# Redesigning a Minibinder against LolB

LolB, here from Betaproteobacteria, is an outer-membrane lipoprotein that helps deliver other lipoproteins to that membrane. The site considered was a face of its β-sheet, with a proline- and leucine-bearing loop on one side and basic residues on the other. All structures and effects on binding reported here are computational predictions, not experimental measurements.

Target sequence: MIAPSAGLLRTLRRSAGLTASFVLLAGCAAPKMPTAPGVDSWNGRLALSVDSNPPQSYAAGFDLHGTPQAGELLLATPLGTTLATVSWVPGRAEMVQGDQTTRRQSLSELSTDIGGATVPVAALFDWLNGQATEVDGWQADLSRHAEGKITARRTVPLPKAELRLIFQP

Starting 64-residue binder: GDDDDDGSSSSAVAAMKAMFLKYFYEYEDDEALEQLHEFFYDLFGEDNPEAFLELYEELLRRRQ

A model of the two together, with the target as the first chain:
Amino acid sequence: MIAPSAGLLRTLRRSAGLTASFVLLAGCAAPKMPTAPGVDSWNGRLALSVDSNPPQSYAAGFDLHGTPQAGELLLATPLGTTLATVSWVPGRAEMVQGDQTTRRQSLSELSTDIGGATVPVAALFDWLNGQATEVDGWQADLSRHAEGKITARRTVPLPKAELRLIFQP
Amino acid sequence: GDDDDDGSSSSAVAAMKAMFLKYFYEYEDDEALEQLHEFFYDLFGEDNPEAFLELYEELLRRRQ
């Protein structure tokens, strides 16, 4: 008297069906529209803390496009509402927040104007690309870059500031 | 030990709490709290799991 193994075969058939679906999903990795040649595109989440008195803290989703010389940065709240759009070309930078527009001659001048915590937006391209460029007292820790994580800190000049980035490497 | 936790871990937890609370008080629904939890997990929570869980549980209690 040998027990039938029909239950084992049914399990294998169910598993085989799921395996076939996985092949099609691999083919559905349709490329996102490629970035233009010489232009980077990054998206993720950031957090900025400034050890001022009172302390300042910011968190946003980001979408960064372009190069240090010409590009755009979109910032959104953790809940997805647009906070700001920053855009720049040689000789001009602009930040739009709601109905307010701030214009300056460069990203560095624009960053200085928006809160005393200077974030080196142009250096973000280097850090996201795995280059630990130091700018204006900011030092990037790229030890977890392969995991899609960056921590950058400025300890001098005061106030101290820390920027954390989460991105897809 | 307490000596290992004095500076950087405490500073990161303080920054996490400040940022999380900033948006927690702007939005009252439970969906917003879940979105904030998801948003901050990779930024802070993965590296500070006990402090992150404690903060999240405290905020759930504050929502009643």

In the starting model, the binder's first helix lay along target residues Ser57 to Ala59. Its second helix ran from the target's Pro78–Leu79 loop, across Ala47, toward Arg45, Arg144, Lys149 and Arg164. Each candidate carried several replacements in the binder and was compared with the current lead, initially the starting design.

## A18S/Y23D/D47E/F52L

Binder Tyr23 rested on target Thr77 and Pro78 and hydrogen-bonded to the Ala59 backbone. Binder Asp47 paired with target Arg144 and Lys149, Ala18 grazed target Ser57, and Phe52 had no steady contact. The calculation strongly disfavored this candidate, and no reliable pose emerged. Trading a ring for a short carboxylate beside a nonpolar loop may have been costly.

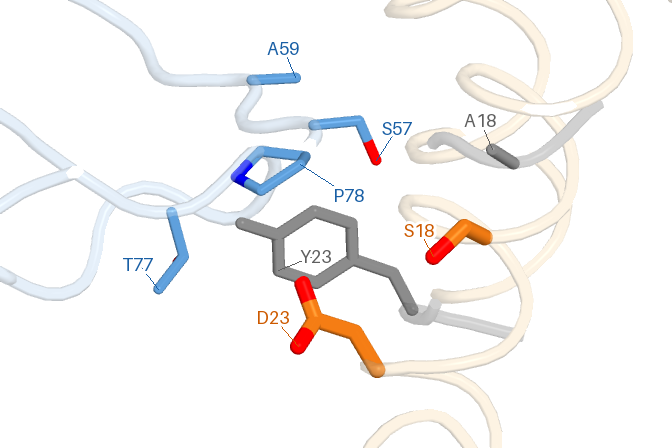
Y23D and A18S near target Ser57, Ala59, Thr77 and Pro78, with old side chains gray, new ones orange and target residues blue. Throughout, dashed lines are the polar contacts of just the one model drawn; some don't hold up in repeat predictions, and the text doesn't count them.

## F40E/D42Y/L43I/N48Y

Binder Phe40 touched target Ala59 and Pro78, while Asp42 formed a salt bridge with target Arg45. Binder Leu43 nestled among target Arg45, Leu46, Ala47, Arg164 and Ile166; Asn48 was free of the target. These replacements were predicted to destabilize the complex greatly, leaving its geometry uncertain. Burying a charge, losing the bridge or branching position 43 differently could each explain it.

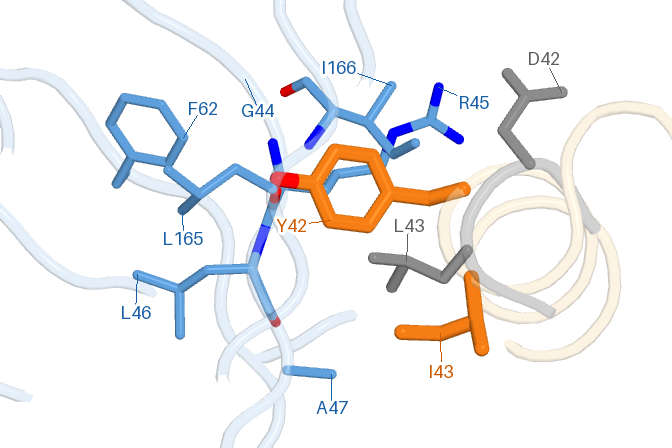
L43I and D42Y, laid onto the earlier pose, near target Arg45, Leu46, Ala47 and Ile166.

## A12G/M19S/F44L

Binder Met19 covered target Ala47 and Ser57 to Ala59. Phe44 leaned on target Ala47 and Arg164, and Ala12 brushed the same arginine. The candidate was heavily disfavored by the calculation and could not be placed with confidence. All three side chains shrank, which probably left less nonpolar surface against the sheet.

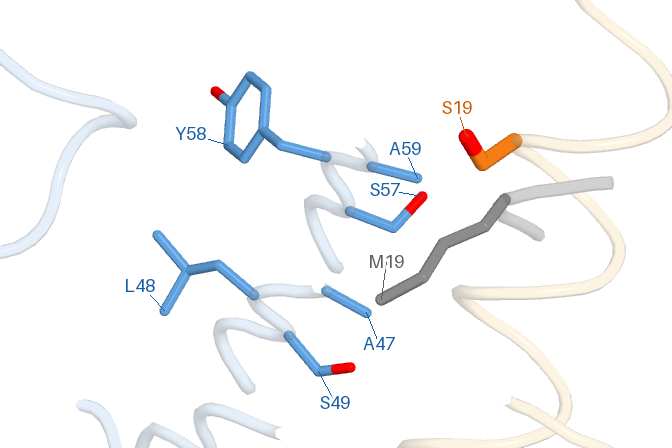
M19S beside target Ala47, Ser57, Tyr58 and Ala59.

## Y25N/F44Y/E46D/N48H

Binder Phe44 lay against target Ala47 and Arg164, and Glu46 paired with target Lys149. Neither Tyr25 nor Asn48 engaged LolB steadily. This combination was predicted to stabilize the complex and became the current lead.

Tyr44 kept the ring's contacts, Asp46 bridged both Arg144 and Lys149 of the target, His48 grazed Arg164, and Asn25 stayed clear. The shorter acid may have sat better between the positive charges, although its contribution was not isolated.

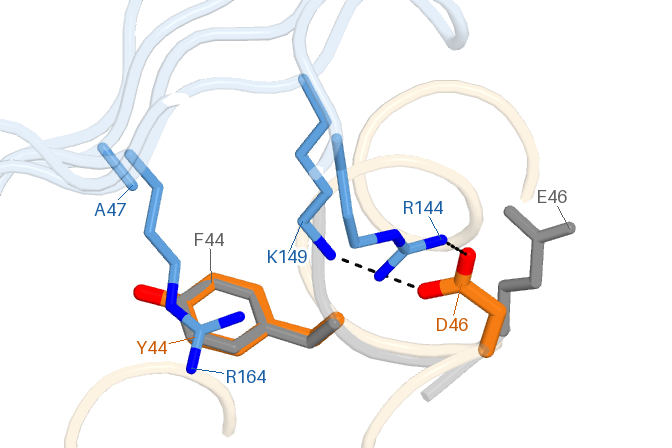
F44Y and E46D with target Ala47, Arg144, Lys149 and Arg164.

## A12S/K22R/F52L

In the current lead, binder Ala12 just reached target Arg164, while Lys22 and Phe52 made no lasting contact. The calculation favored the candidate, so these replacements were also carried forward.

Arg22 hydrogen-bonded to the target's Ser57 backbone, Ser12 lightly touched Glu162 and Arg164, and Leu52 remained off the interface. Binder Tyr23 gained packing and a hydrogen bond at target Ala59, while Leu36, Phe40 and Asp47 lost some contacts. Firmer anchoring of the first helix is a plausible explanation.

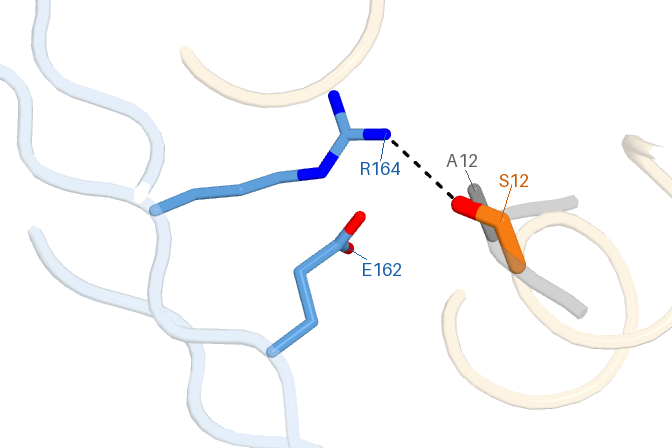
A12S near target Glu162 and Arg164.

## Q35H/F39W/L43D/D47H

Binder Phe39 spanned target Arg45, Ala59 to Gly61 and Pro78, with Gln35 on target Leu79. Leu43 occupied its niche around target Ala47, and Asp47 now paired with target Arg164. A large destabilization was predicted, with no dependable pose. Aspartate at 43 probably suited a largely nonpolar niche poorly, even with arginines nearby.

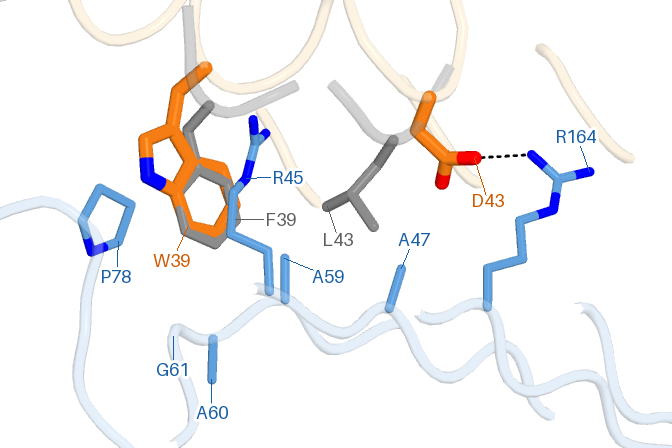
F39W and L43D among target Arg45, Ala47, Ala59, Pro78 and Arg164.

## S12D/A18N/D42E/L43A

Binder Ser12 skimmed target Glu162 and Arg164, and Ala18 skimmed Ser57. Binder Asp42 and Leu43 both contacted target Arg45 and Ile166. The calculation disfavored this set by a wide margin and found no convincing arrangement. Glutamate preserved the charge at 42, so the space vacated by alanine at 43 is the likelier cause.

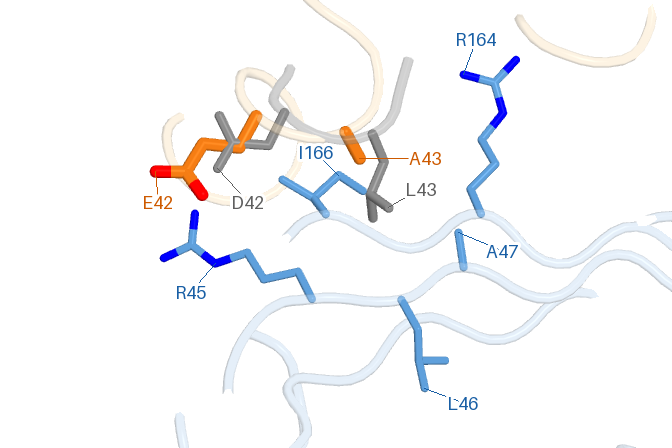
L43A and D42E beside target Arg45, Leu46, Ala47, Arg164 and Ile166.

## A18Y/R22N/D42I/L43M

Binder Ala18 and Arg22 met target Ser57, the latter through a hydrogen bond. Asp42 held the bridge to target Arg45, next to Leu43 in its niche. The changes were predicted to destabilize the complex severely.

The pose shifted. Met43 reproduced leucine's contacts, but Ile42 could only lean on Arg45, and Tyr18 and Asn22 made no steady contact. Losing polar anchors on both helices may have mattered.

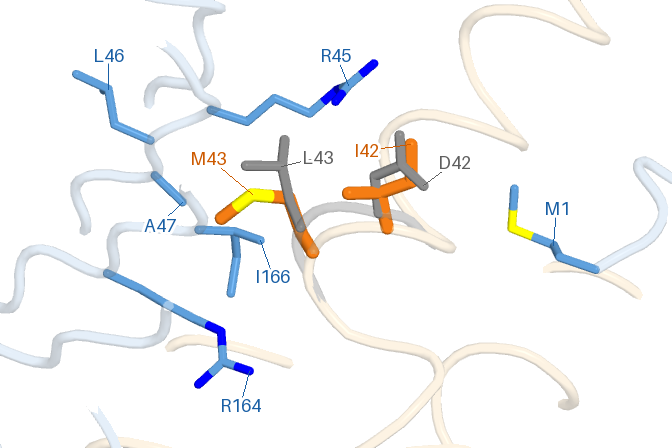
L43M and D42I near target Arg45, Ala47, Arg164 and Ile166, with the old binder laid onto the new pose.

## A32E/Q35L/F39W/H48F

Binder Ala32 grazed target Leu79 and Gln35 rested on it. Phe39 lay between target Arg45 and Pro78, and His48 brushed Arg164. This candidate was disfavored by the calculation.

Glu32 settled on Leu79 as Leu35 left it, and Phe48 stayed marginal. Trp39 gained a backbone hydrogen bond to Arg45 but lost Gly61, while binder Asp42 lost target Ile166. The bulkier ring perhaps fitted this shallow surface less closely.

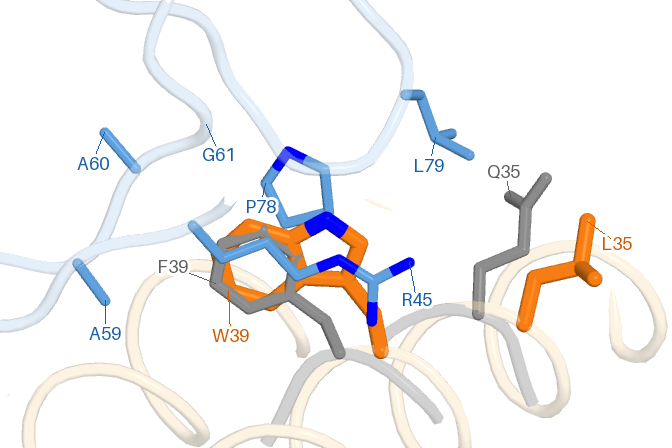
F39W and Q35L with target Arg45, Ala59, Ala60, Gly61, Pro78 and Leu79.

## S11R/Y23H/L53E

Binder Ser11 barely reached target Asp51, Tyr23 contacted target Ala59, Thr77 and Pro78, and Leu53 had no steady partner. The complex was predicted to be about as stable as before, and the current lead was retained.

Arg11 formed a salt bridge with Asp51, and Glu53 stayed clear. His23 kept Thr77 and Pro78 but lost Ala59. Either a smaller ring sufficed, or gains and losses cancelled.

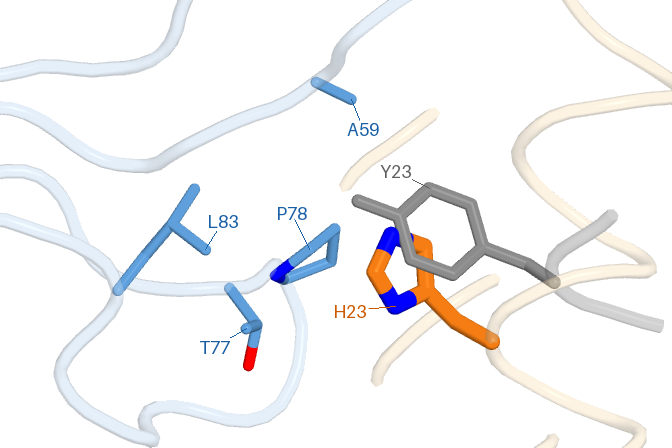
Y23H near target Ala59, Thr77, Pro78 and Leu83.

## Y27I/Q35W/D42Q/H48Y

Binder Tyr27 and Gln35 shared target Leu79, Asp42 paired with target Arg45, and His48 skimmed Arg164. The calculation strongly disfavored these replacements.

In a shifted pose, Trp35 lay on target Arg45, Ala59, Ala60 and Pro78, while binder Phe39 lost Ala60 and Gly61, suggesting that the rings competed. Gln42 offered Arg45 a hydrogen bond but no countercharge. Ile27 added target Thr77, and Tyr48 lost contact.

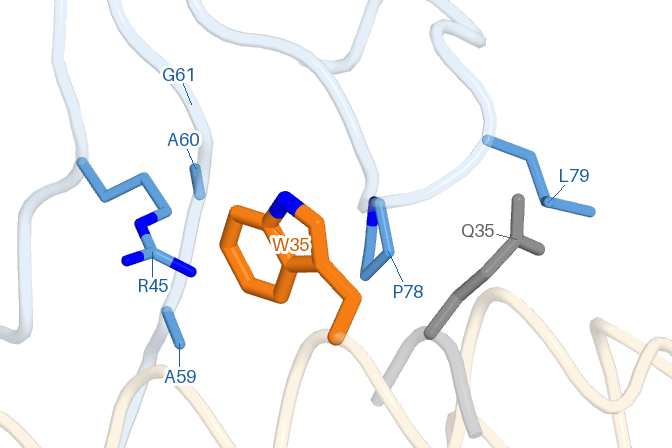
Q35W with target Arg45, Ala59, Ala60, Gly61, Pro78 and Leu79.

## A15E/F39W/F40R/L43A

Binder Ala15 grazed target Ser49 and Ser57, Phe39 and Phe40 both touched target Ala59, and Leu43 covered target Ala47. Predicted stability fell sharply, and the model gave no trustworthy pose. Adding charges while reshaping the nonpolar center probably spoiled the fit.

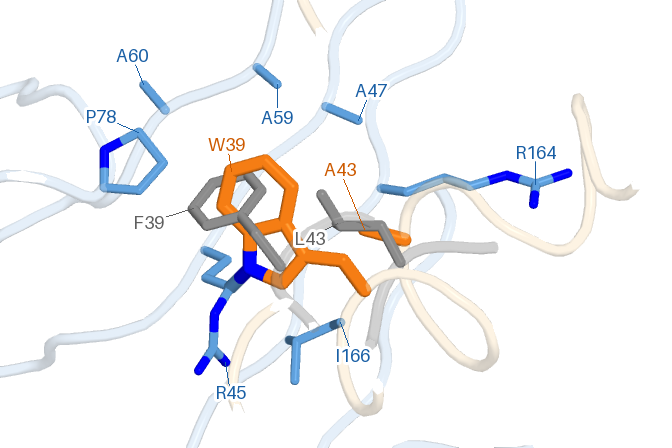
F39W and L43A among target Arg45, Ala47, Ala59, Pro78, Arg164 and Ile166.

## R22E/E38L/D42G/D47E

Binder Arg22 bonded to the target's Ser57 backbone, and Glu38 brushed target Arg45. Asp42 and Asp47 paired with target Arg45 and Arg164, respectively. This set was predicted to destabilize the complex.

Glu47 kept its bridge, Glu22 turned to target Arg13, and Leu38 made a backbone hydrogen bond to Arg45. Gly42 scarcely touched LolB, and binder Asp46 came near the like-charged target Glu147. That repulsion and the lost Ser57 and Arg45 anchors could all have contributed.

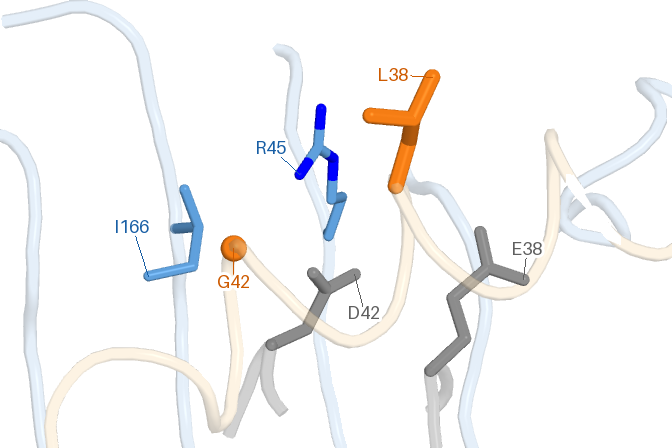
D42G and E38L beside target Arg45 and Ile166.

## S11R/Y23M/Q35M/D42Y

Binder Ser11 lay near target Asp51, Tyr23 and Gln35 rested on the target's Pro78–Leu79 loop, and Asp42 bridged to Arg45. The candidate was markedly disfavored by the calculation.

Arg11 found no partner this time, and Met35 kept Leu79. Met23 lost Thr77 and the Ala59 hydrogen bond, while Tyr42 merely leaned on Arg45. Binder Asp46 again neared target Glu147. These changes apparently outweighed new bridges from binder Asp47 to target Arg144 and Lys149.

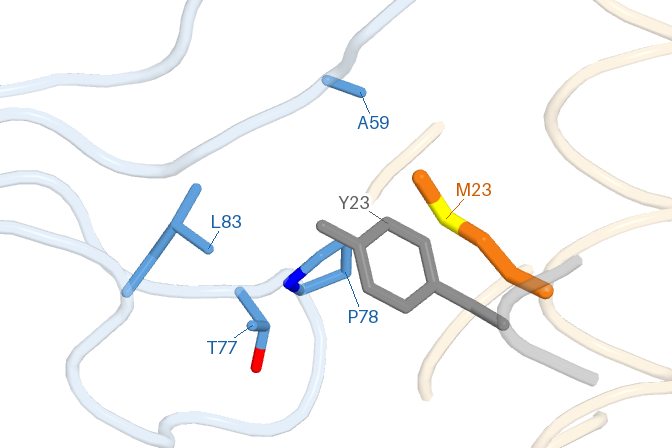
Y23M near target Ala59, Thr77, Pro78 and Leu83.

## M19S/Q35S/L36F/F39Y

Binder Met19 covered target Ser57 to Ala59, Gln35 touched target Leu79, and Leu36 and Phe39 shared Pro78. Together, the replacements were predicted to destabilize the complex greatly.

Ser19 hydrogen-bonded to target Ser57 and Tyr58, and Tyr39 to the Ala60 and Gly61 backbone, but both lost Ala59. Phe36 reached Leu79, Ser35 let go, and binder Leu43 lost packing on target Arg164. New hydrogen bonds, which must displace water, probably did not repay the lost nonpolar contact.

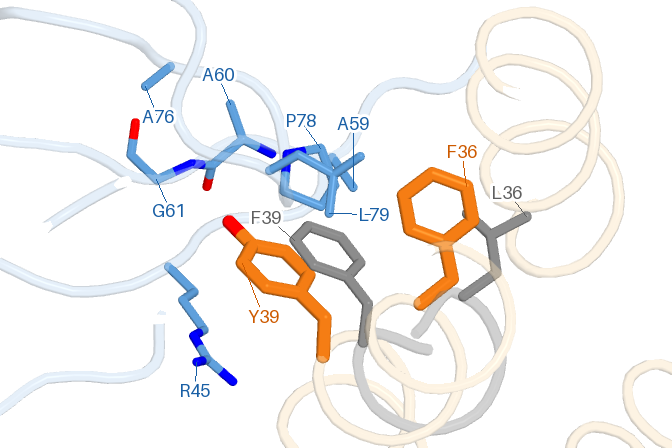
F39Y and L36F with target Arg45, Ala59, Ala60, Gly61, Pro78 and Leu79.

## A18K/D42G/L43F/D47E

Binder Ala18 grazed target Ser57, Leu43 filled its niche, and Asp42 and Asp47 paired with target Arg45 and Arg164. The calculation heavily disfavored the result.

Lys18 bonded to the target's Pro55 backbone, Glu47 kept its bridge, and Gly42 lost the one to Arg45. Phe43 matched leucine's contacts, but binder Tyr23, Phe39 and Tyr44 each lost packing, as though the larger ring had propped the binder up.

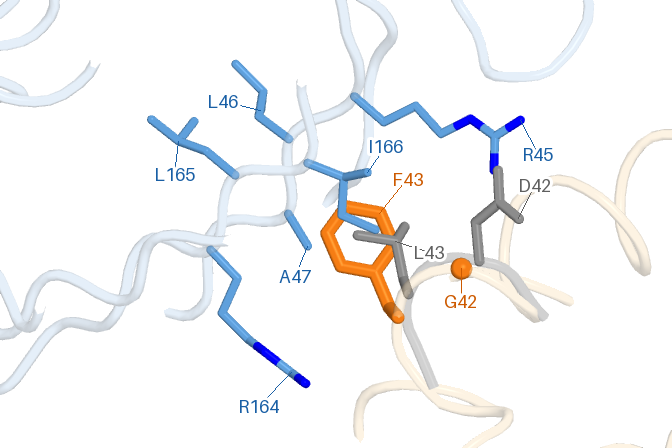
L43F and D42G near target Arg45, Ala47, Arg164 and Ile166, with the old binder laid onto the new pose.

## What the predictions favor against LolB

The best design carried Y25N/F44Y/E46D/N48H and A12S/K22R/F52L. Its interface was modelled with confidence, and the calculation favored it strongly over the start.

Final sequence: GDDDDDGSSSSSVAAMKAMFLRYFNEYEDDEALEQLHEFFYDLYGDDHPEALLELYEELLRRRQ

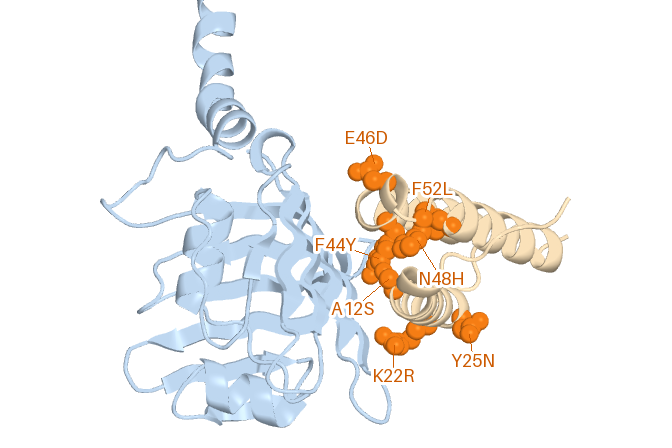
The final complex, with LolB pale blue, the binder pale orange and side chains that differ from the start as orange spheres.

Because replacements always came in groups, each positional preference is an inference. The predictions favor a closely fitted nonpolar center on the binder: Met19 over target Ser57 to Ala59, Phe39 between Arg45 and Pro78, Phe40 on Ala59, and Leu43 around Ala47. Every candidate that altered one of these was disfavored. Rings suited binder position 23, against target Thr77 and Pro78, and position 44, against Ala47 and Arg164. Binder Tyr27, Gln35 and Leu36 covered the target's Pro78–Leu79 loop.

Around that center, the predictions favor aspartates at binder positions 42, 46 and 47, facing target Arg45, Arg144/Lys149 and Arg164, respectively, and an arginine at 22 reaching the Ser57 backbone. They argue against shrinking, enlarging or charging the central side chains, placing tryptophan at 35 or 39, giving up Asp42, or exchanging nonpolar packing for extra hydrogen bonds.